# Designing a minibinder for Pseudoalteromonas ElaA

The target is the ElaA protein from Pseudoalteromonas.

Target sequence: MQWQCKKFLELDVSTLFTLMKARVDVFVVEQACPYPELDEVDRALDTHHIYATVDGRIAAYARVYTQTAECIAIGRVLVTEPYRGKGLAATLMEKSIEVARGYGSGTSIKLSAQAYLRSFYAQQGFTCVGEPYLEDGIEHQDMILTCEAM

Starting binder: REIDFQPLTVIEEDGKYYVRLGIKRFEVSKEEYEIVKRLKETNDSERLLEVYNKYVDKIPFNR

The two are predicted to dock like this:
């Protein structure tokens, strides 16, 4: 299993296609959720694409990007079906947090968790902020990891 | 509490048994269904966390 972290301009077109296809296959097709999955965050110059490959196939993916001057976001967190049940989601989050911390000291890391995953992100050190809300019919909870929590 | 197990539930439907985590359910054996059901009834937090993590690891994750 080989881990990579690349900015948009560091990705070749074949790799970019493979990453975006994996996201569409999981979030739109598997989860049966029609959504414009790709957005401008994907090609923002400071966005990092973090992914694991096995024989050219995507096993895991997340993106890390500047949301505000004080806040770095982690999103599009996925593990593809053949690689589930192997602890890969926790590894992906550890690597994504490390990348997010590279953006600068004193920044917070934020994510919009589906509420049923709250305990998973809590084990990674995230804490809840604000009230739960509905997005696409699914309850969500914003969660934050401060630079001092590590 | 930072850790809770409310999203982890069990379902019996049409002669089949499931463990549900939030919006995703997984068909399981009757034996596994009864184990998880008993853990929920007795509020065995340590074993419930293990089951929770097992099923979290089986989902595609978070947009």
């Amino acid at each position: 299993m080989q881990w990579q972290c690349k900015k948009f301009l560091e990705l070749d077109v074949s790799t970019l296609f493979t990453l975006m296809k994996a996201r569409v296959d999981v979030f739109v097709v598997e989860q049966a959720c029609p959504y414009p999955e790709l957005d401008e965050v994907d090609r923002a110059l400071d966005t990092h694409h973090i992914y694991a490959t096995v024989d050219g196939r995507i096993a895991a993916y997340a993106r890390v990007y500047t949301q505000t001057a004080e806040c770095i976001a982690i999103g599009r967190v996925l593990v593809t079906e053949p690689y589930r049940g192997k602890g890969l989601a926790a590894t992906l989050m550890e690597k994504s947090i490390e990348v997010a911390r590279g953006y600068g000291s004193g920044t917070s890391i934020k994510l919009s968790a589906q509420a049923y995953l709250r305990s998973f992100y809590a084990q990674q050190g995230f804490t809840c902020v604000g009230e739960p809300y509905l997005e696409d019919g699914i309850e969500h909870q914003d969660m934050i990891l401060t630079c001092e929590a590590m | 509490r930072e850790i809770d197990f409310q999203p982890l539930t069990v379902i019996e439907e049409d002669g089949k048994y499931y463990v549900r985590l939030g919006i995703k359910r997984f068909e399981v054996s009757k034996e596994e269904y009864e184990i998880v059901k008993r853990l929920k009834e007795t509020n065995d937090s340590e074993r419930l966390l293990e089951v929770y993590n097992k099923y979290v690891d089986k989902i595609p994750f978070n947009r």

All structures and effects on binding described here are computed, so they are plausible estimates rather than measurements.

## Around the target's Y116 and Q123

The predicted effect of L21N is strongly affinity-reducing relative to the starting design, which is our first reference. Binder L21, on the second strand, rests against target Y116, whereas the variant cannot be placed reliably on the target. Leucine's nonpolar surface probably suits the aromatic ring better than a polar amide does.

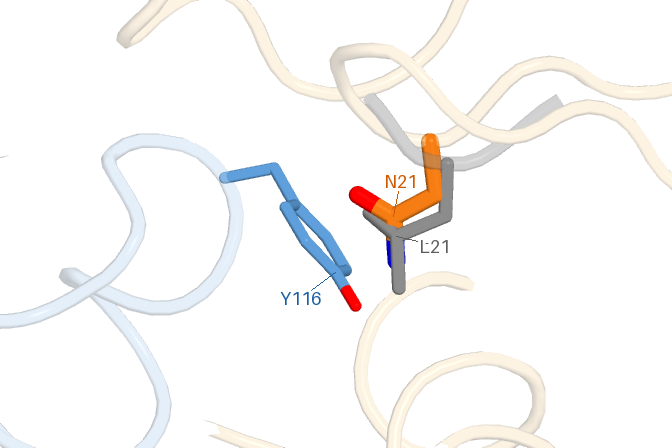
L21N beside target Y116, with the old side chain gray, the new one orange and target residues blue. Each close-up shows one of several predicted models, with close polar atoms joined by dashes; the discussion ignores those that don't recur across predictions.

If N53S is made, the binder is expected to bind worse. N53, in the binder's second helix, hydrogen-bonds to target Q123. The variant's placement is uncertain, but serine may simply be too short to reach that partner.

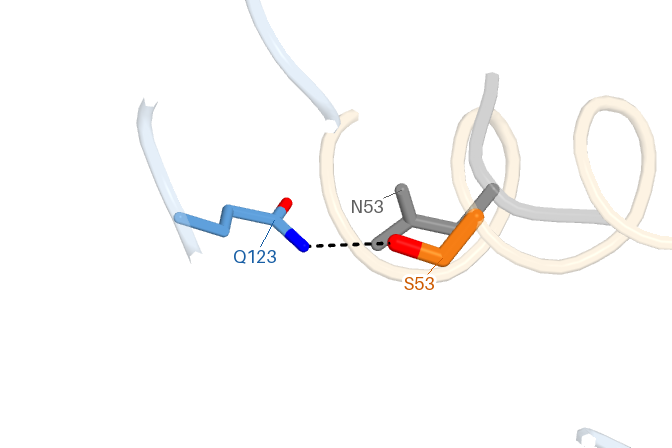
N53S beside target Q123.

Set against the reference, I23L is indistinguishable in predicted binding. Binder I23, in a loop, only grazes target Y116 and I138, while leucine settles against I138. Exchanging these similar hydrophobic side chains brings no evident gain, so the reference stays.

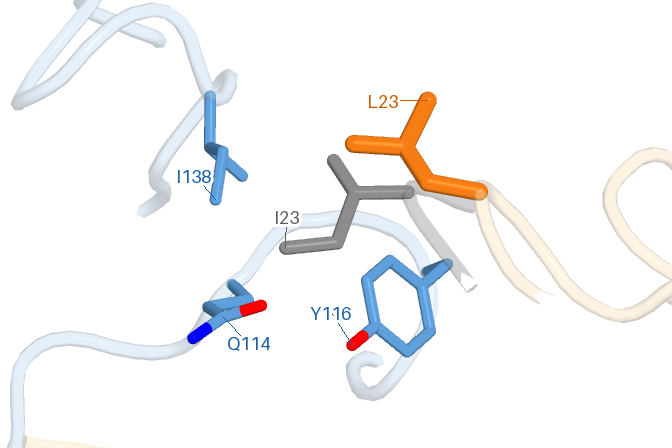
I23L with target Q114, Y116 and I138.

After L21H/K58N, modelled binding is greatly reduced. In the reference, binder L21 meets target Y116, and K58 in the second helix brushes target R84 and G85. The variant has no dependable binding arrangement. Another polar residue at 21 is suspect, given L21N, but the two replacements cannot be separated.

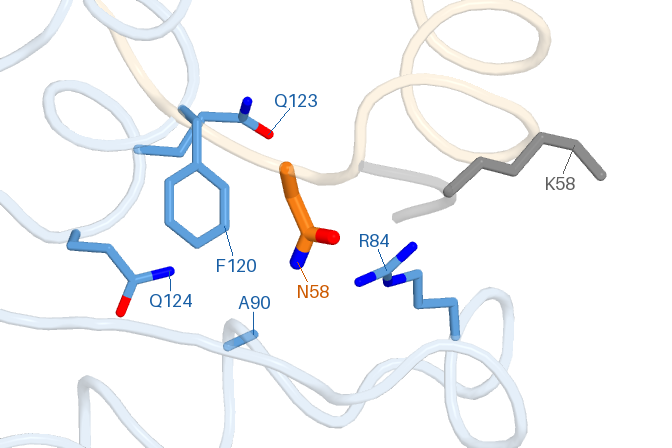
K58N laid onto the reference pose, near target R84, F120 and Q123.

## The binder's second helix

Predicted binding under Y52Q is severely impaired. Binder Y52 lies against target S119 and F120 and hydrogen-bonds to the backbone of Y116 and F120. With glutamine, no convincing complex emerges. An amide can also form hydrogen bonds, but it probably cannot reproduce a broad, rigid ring that holds a hydroxyl in position.

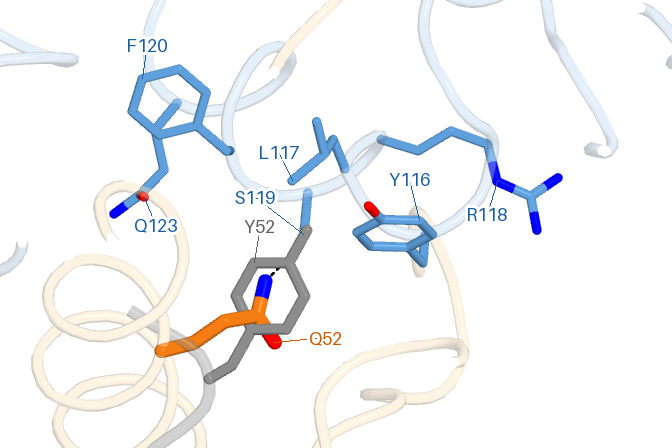
Y52Q with target Y116, S119 and F120.

According to the prediction, G22N/Y52P/D57N makes the binder much worse at holding the target, and its position becomes uncertain. Binder G22 is a loop residue skimming target Y116, while D57 hydrogen-bonds to the backbone of target G85, K86 and G87. Proline removes the Y52 ring and hydroxyl and tends to disrupt helices. That could suffice, though all three replacements may contribute.

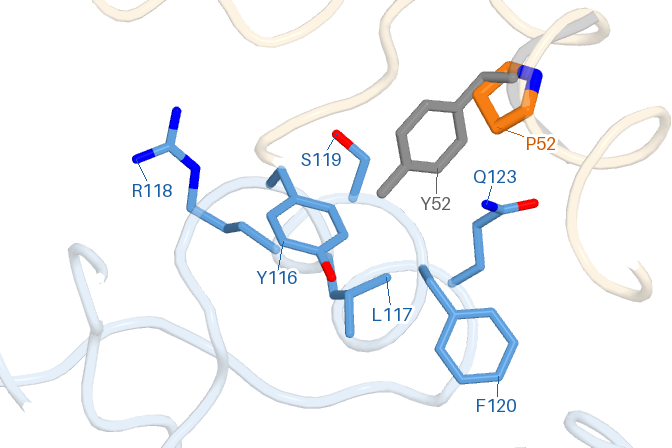
Y52P laid onto the reference pose, with target Y116, S119 and F120.

K58H is predicted to be affinity-enhancing. Where binder K58 only brushes target R84 and G85, histidine nestles against G85. A compact, mostly neutral ring may suit this glycine and its positive neighbor better than lysine does. Elsewhere, binder V56 loses touch with target L117, and binder K24 approaches the like charge of target R84. This variant becomes the reference.

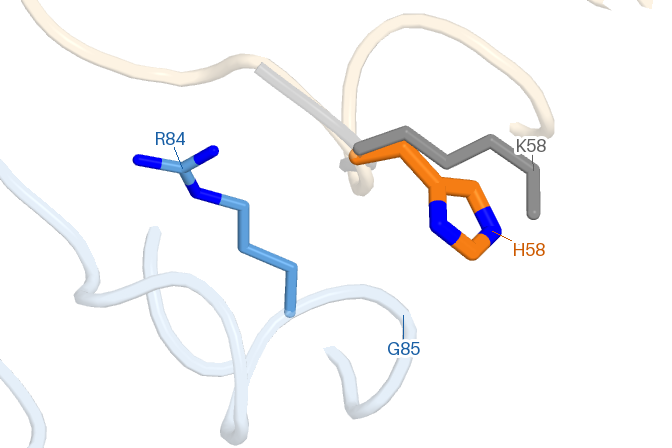
K58H with target R84 and G85.

## The binder's terminal loops

With I3L/F5L/N62Q, the binder is expected to bind better. Near its N-terminus, L3 keeps isoleucine's contact with target S119, and L5 lightly touches S119 where phenylalanine had no steady partner. In the C-terminal tail, Q62 retains most of asparagine's contacts, loses a backbone hydrogen bond to target R76, and adds contact with Q114 and a hydrogen bond to Y121.

Glutamine's extra reach is a plausible explanation, but no replacement is isolated. Binder K24 also leaves target R84 and meets Y116, and binder V56 regains target L117. All three replacements enter the reference.

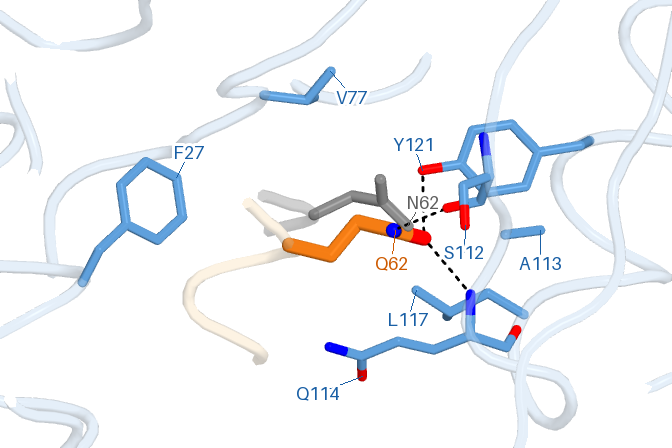
N62Q with target V77, Q114, L117 and Y121.

Compared with the reference, P60K is far inferior in predicted binding. Binder P60 fits against target E30, Q31 and R84, and its backbone hydrogen-bonds to that of V79. The lysine variant finds no reliable fit. Proline may hold the tail in shape, whereas lysine loosens it and brings positive charge near target R84.

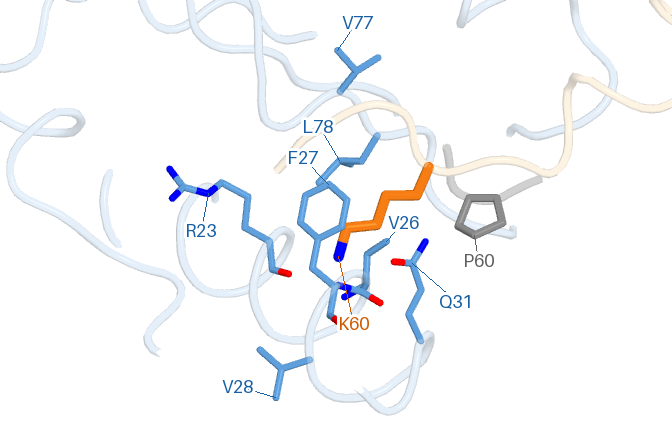
P60K laid onto the reference pose, with target V26, F27 and Q31.

Binding after R63Y falls sharply in the model. The binder's terminal R63 forms a salt bridge with target E37, hydrogen-bonds to the backbone of F27 and R76, and lies against F27, Y35 and R76. Tyrosine touches target G75, R76 and V77 but makes none of those polar bonds, and binder I59 and F61 lose contacts too. Arginine's reach and charge appear to outweigh the cost of sitting near positive target R76.

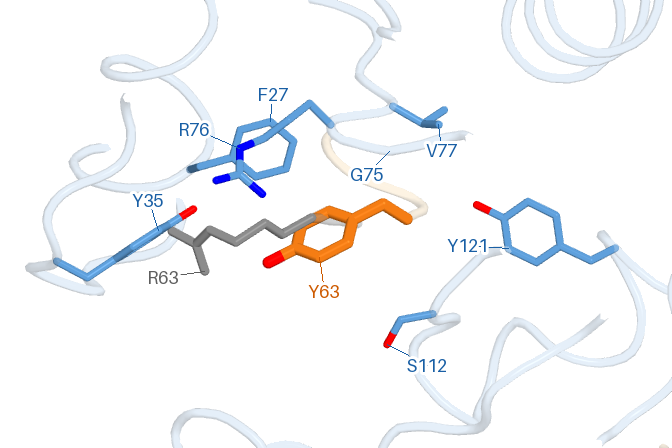
R63Y, with the old binder laid onto the new pose, among target F27, Y35, G75, R76 and V77.

## Nonpolar contacts across the interface

Under L21I/L49Y, computed binding is badly impaired, with no trustworthy placement. Binder L21 normally meets target Y116, and L49 in the second helix meets target Q123. Isoleucine branches closer to the backbone and tyrosine is much bulkier, so either could spoil the fit while still offering nonpolar surface.

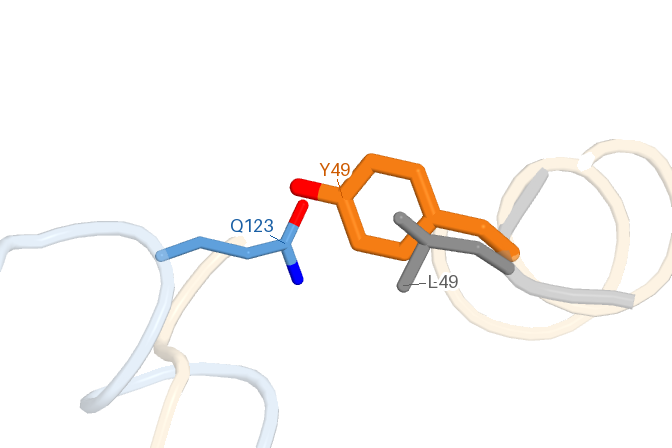
L49Y laid onto the reference pose, beside target Q123.

The prediction has L3E/I59M/P60F holding the target less well. Binder E3 loses leucine's contact with target S119, and M59 keeps target Y116 but loses L117. Binder F60 touches target V26, E30 and Q31, giving up R84 and the backbone hydrogen bond to V79. That lost bond fits a shaping role for proline, though the cost cannot be assigned to one replacement.

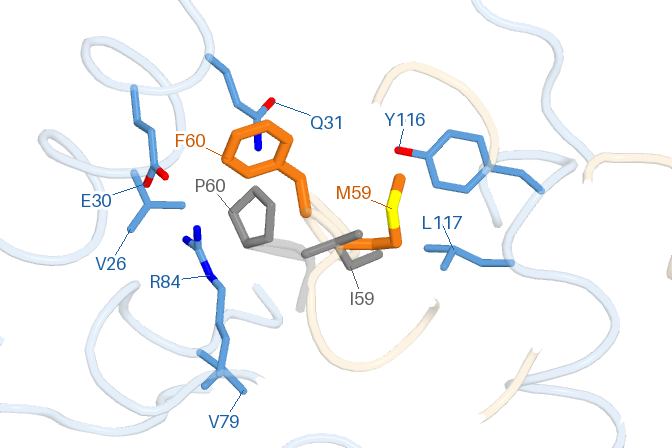
P60F and I59M with target V26, E30, Q31, V79, Y116 and L117.

The predicted effect of D4T/Y52F/F61H is strongly affinity-reducing, and the complex is poorly defined. Binder D4 forms a salt bridge with target R118, which threonine cannot supply. Y52F removes the hydroxyl that bonds to the target backbone. Binder F61 sits among target V77, A89, L117, F120 and Y121, a largely hydrophobic pocket probably less suited to histidine. Any of these could matter.

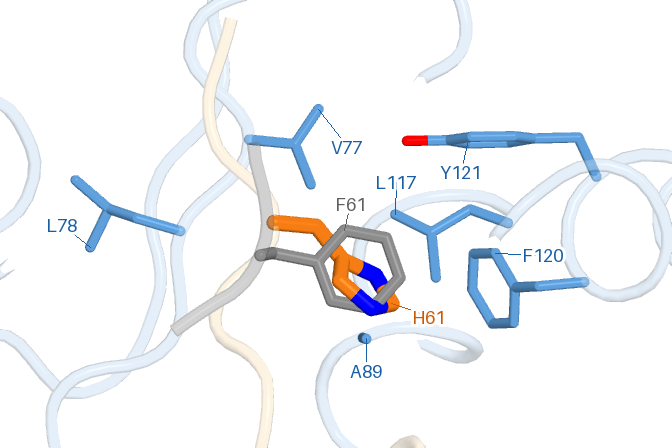
F61H laid onto the reference pose, among target V77, A89, L117, F120 and Y121.

If L3F/L21I/K24R is made, the binder is expected to bind far worse. In the reference, binder L3 touches target S119, while L21 and the third strand's K24 both meet target Y116. The variant's contacts cannot be read with confidence. L21I has now appeared in two heavily penalized variants, suggesting that leucine's shape matters, although it is never tested alone.

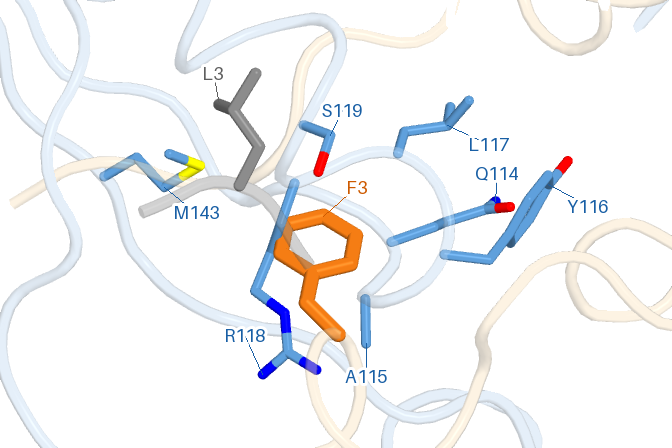
L3F laid onto the reference pose, with target Y116, R118 and S119.

Against the reference, V56T/F61R proves far inferior in modelled binding and lacks a well-defined pose. Binder V56, in the second helix, covers target L117 and F120, which also contact binder F61. Adding a hydroxyl and a charge to this nonpolar cluster is probably costly, but their shares are unknown.

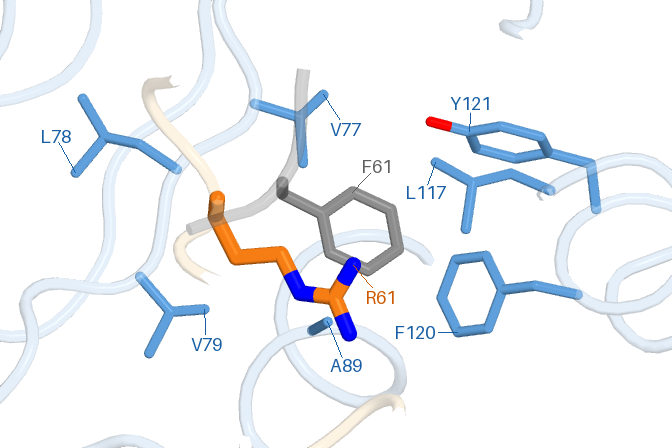
F61R laid onto the reference pose, among target V77, A89, L117, F120 and Y121.

## The margins of the interface

After I23Y, predicted binding appears unchanged. Tyrosine at this binder loop position touches target Y116 and I138, as isoleucine does in the current reference. Binder L3, K24 and V56 lose contacts without an evident net cost. Together with I23L, this suggests room for differently shaped hydrophobic side chains. The reference keeps I23.

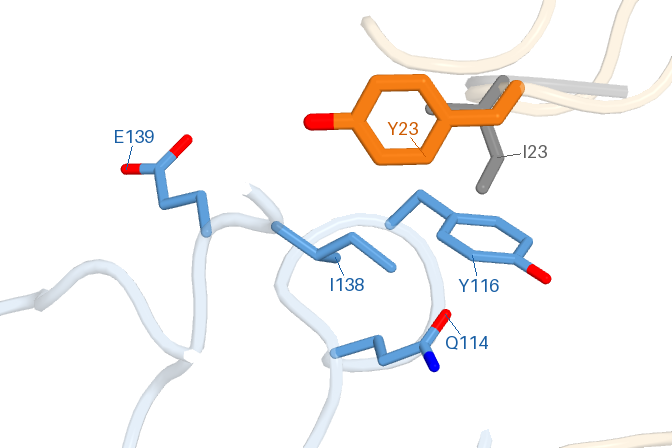
I23Y with target Q114, Y116 and I138.

Under D4E/D57E, expected binding is greatly impaired. Binder E4 retains the salt bridge to target R118 but loses the backbone hydrogen bond to S119. Binder E57 keeps its contacts with target G85 and adds G87. Binder L3 and I23 lose their contacts, and K24 again nears target R84. The longer acids may shift the binder, though these contacts do not fully explain so large a drop.

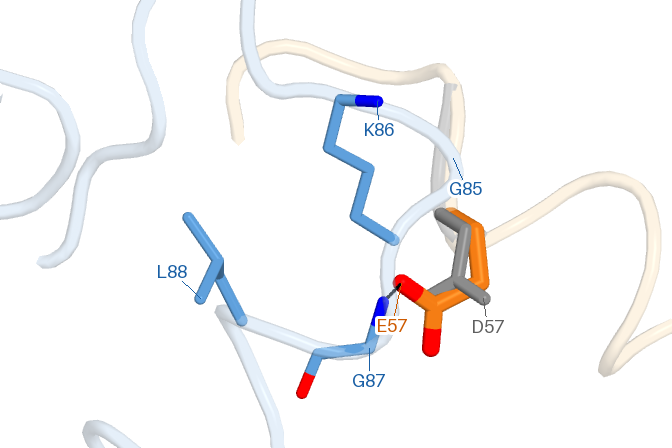
D57E with target G85, K86, G87 and L88.

According to the prediction, K24H makes the binder better at holding the target. Lysine rests against target Y116, and histidine keeps that contact while adding a hydrogen bond to it. Being mostly neutral, histidine may also avoid the repulsion from target R84 that lysine risks. Binder I23 loses target I138 and binder I59 loses target Y116, yet the variant becomes the reference.

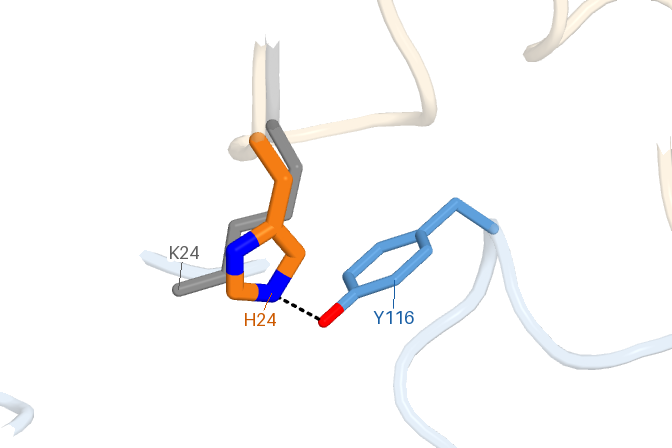
K24H beside target Y116.

Q6S/V51A is predicted to be affinity-enhancing. Neither binder position, 6 in the N-terminal loop or 51 in the second helix, steadily contacts the target before or after. The only gain is between binder L3 and target Q123. Smaller side chains may let the binder settle differently, but the contacts leave the cause unclear. Both replacements are carried forward.

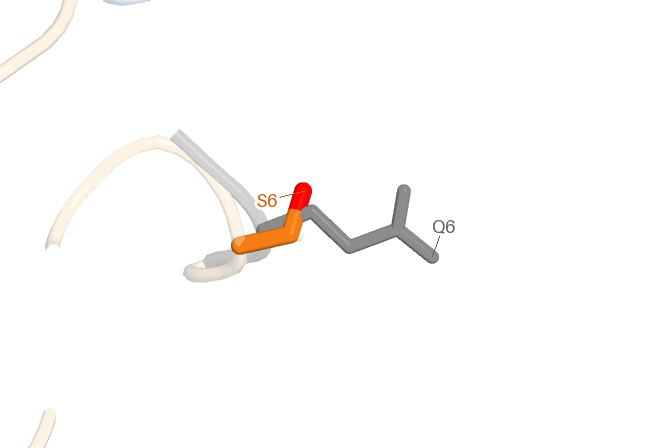
Q6S, with no target residue close enough to be drawn.

## What the target asks of a binder

The best design overall carries I3L/F5L/Q6S/K24H/V51A/K58H/N62Q. It has a confidently modelled interface and is predicted to bind far better than the starting design.

Final binder: RELDLSPLTVIEEDGKYYVRLGIHRFEVSKEEYEIVKRLKETNDSERLLEAYNKYVDHIPFQR

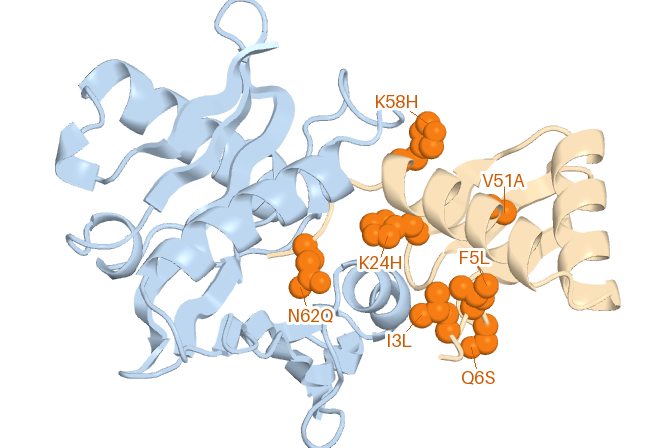
The whole final complex, with the target pale blue, the binder pale orange and side chains that differ from the start as orange spheres.

The predictions favor a binder tail that combines backbone pairing with well-matched side chains. Binder position 60 favors proline next to target V79, and 63 favors a long, positive arginine reaching target E37. Between them, binder F61 fills the hydrophobic pocket and Q62 hydrogen-bonds to target Y121, although the evidence for both comes from combined replacements.

Along the target helix running from Y116 to Q123, the predictions favor binder Y52 for its ring and hydroxyl, N53 for its amide and, less certainly, a nonpolar V56. Target Y116 is best served by leucine at binder position 21 and histidine at 24, while 23 accepts isoleucine, leucine or tyrosine. Histidine also suits binder position 58, beside target G85.

The changes to avoid, on these predictions, are polar residues at binder position 21, polar or charged ones in the cluster around 56 and 61, and loss of P60, Y52, N53 or R63. Even keeping the charge is no guarantee, since lengthening binder D4 and D57 together is predicted to weaken binding greatly.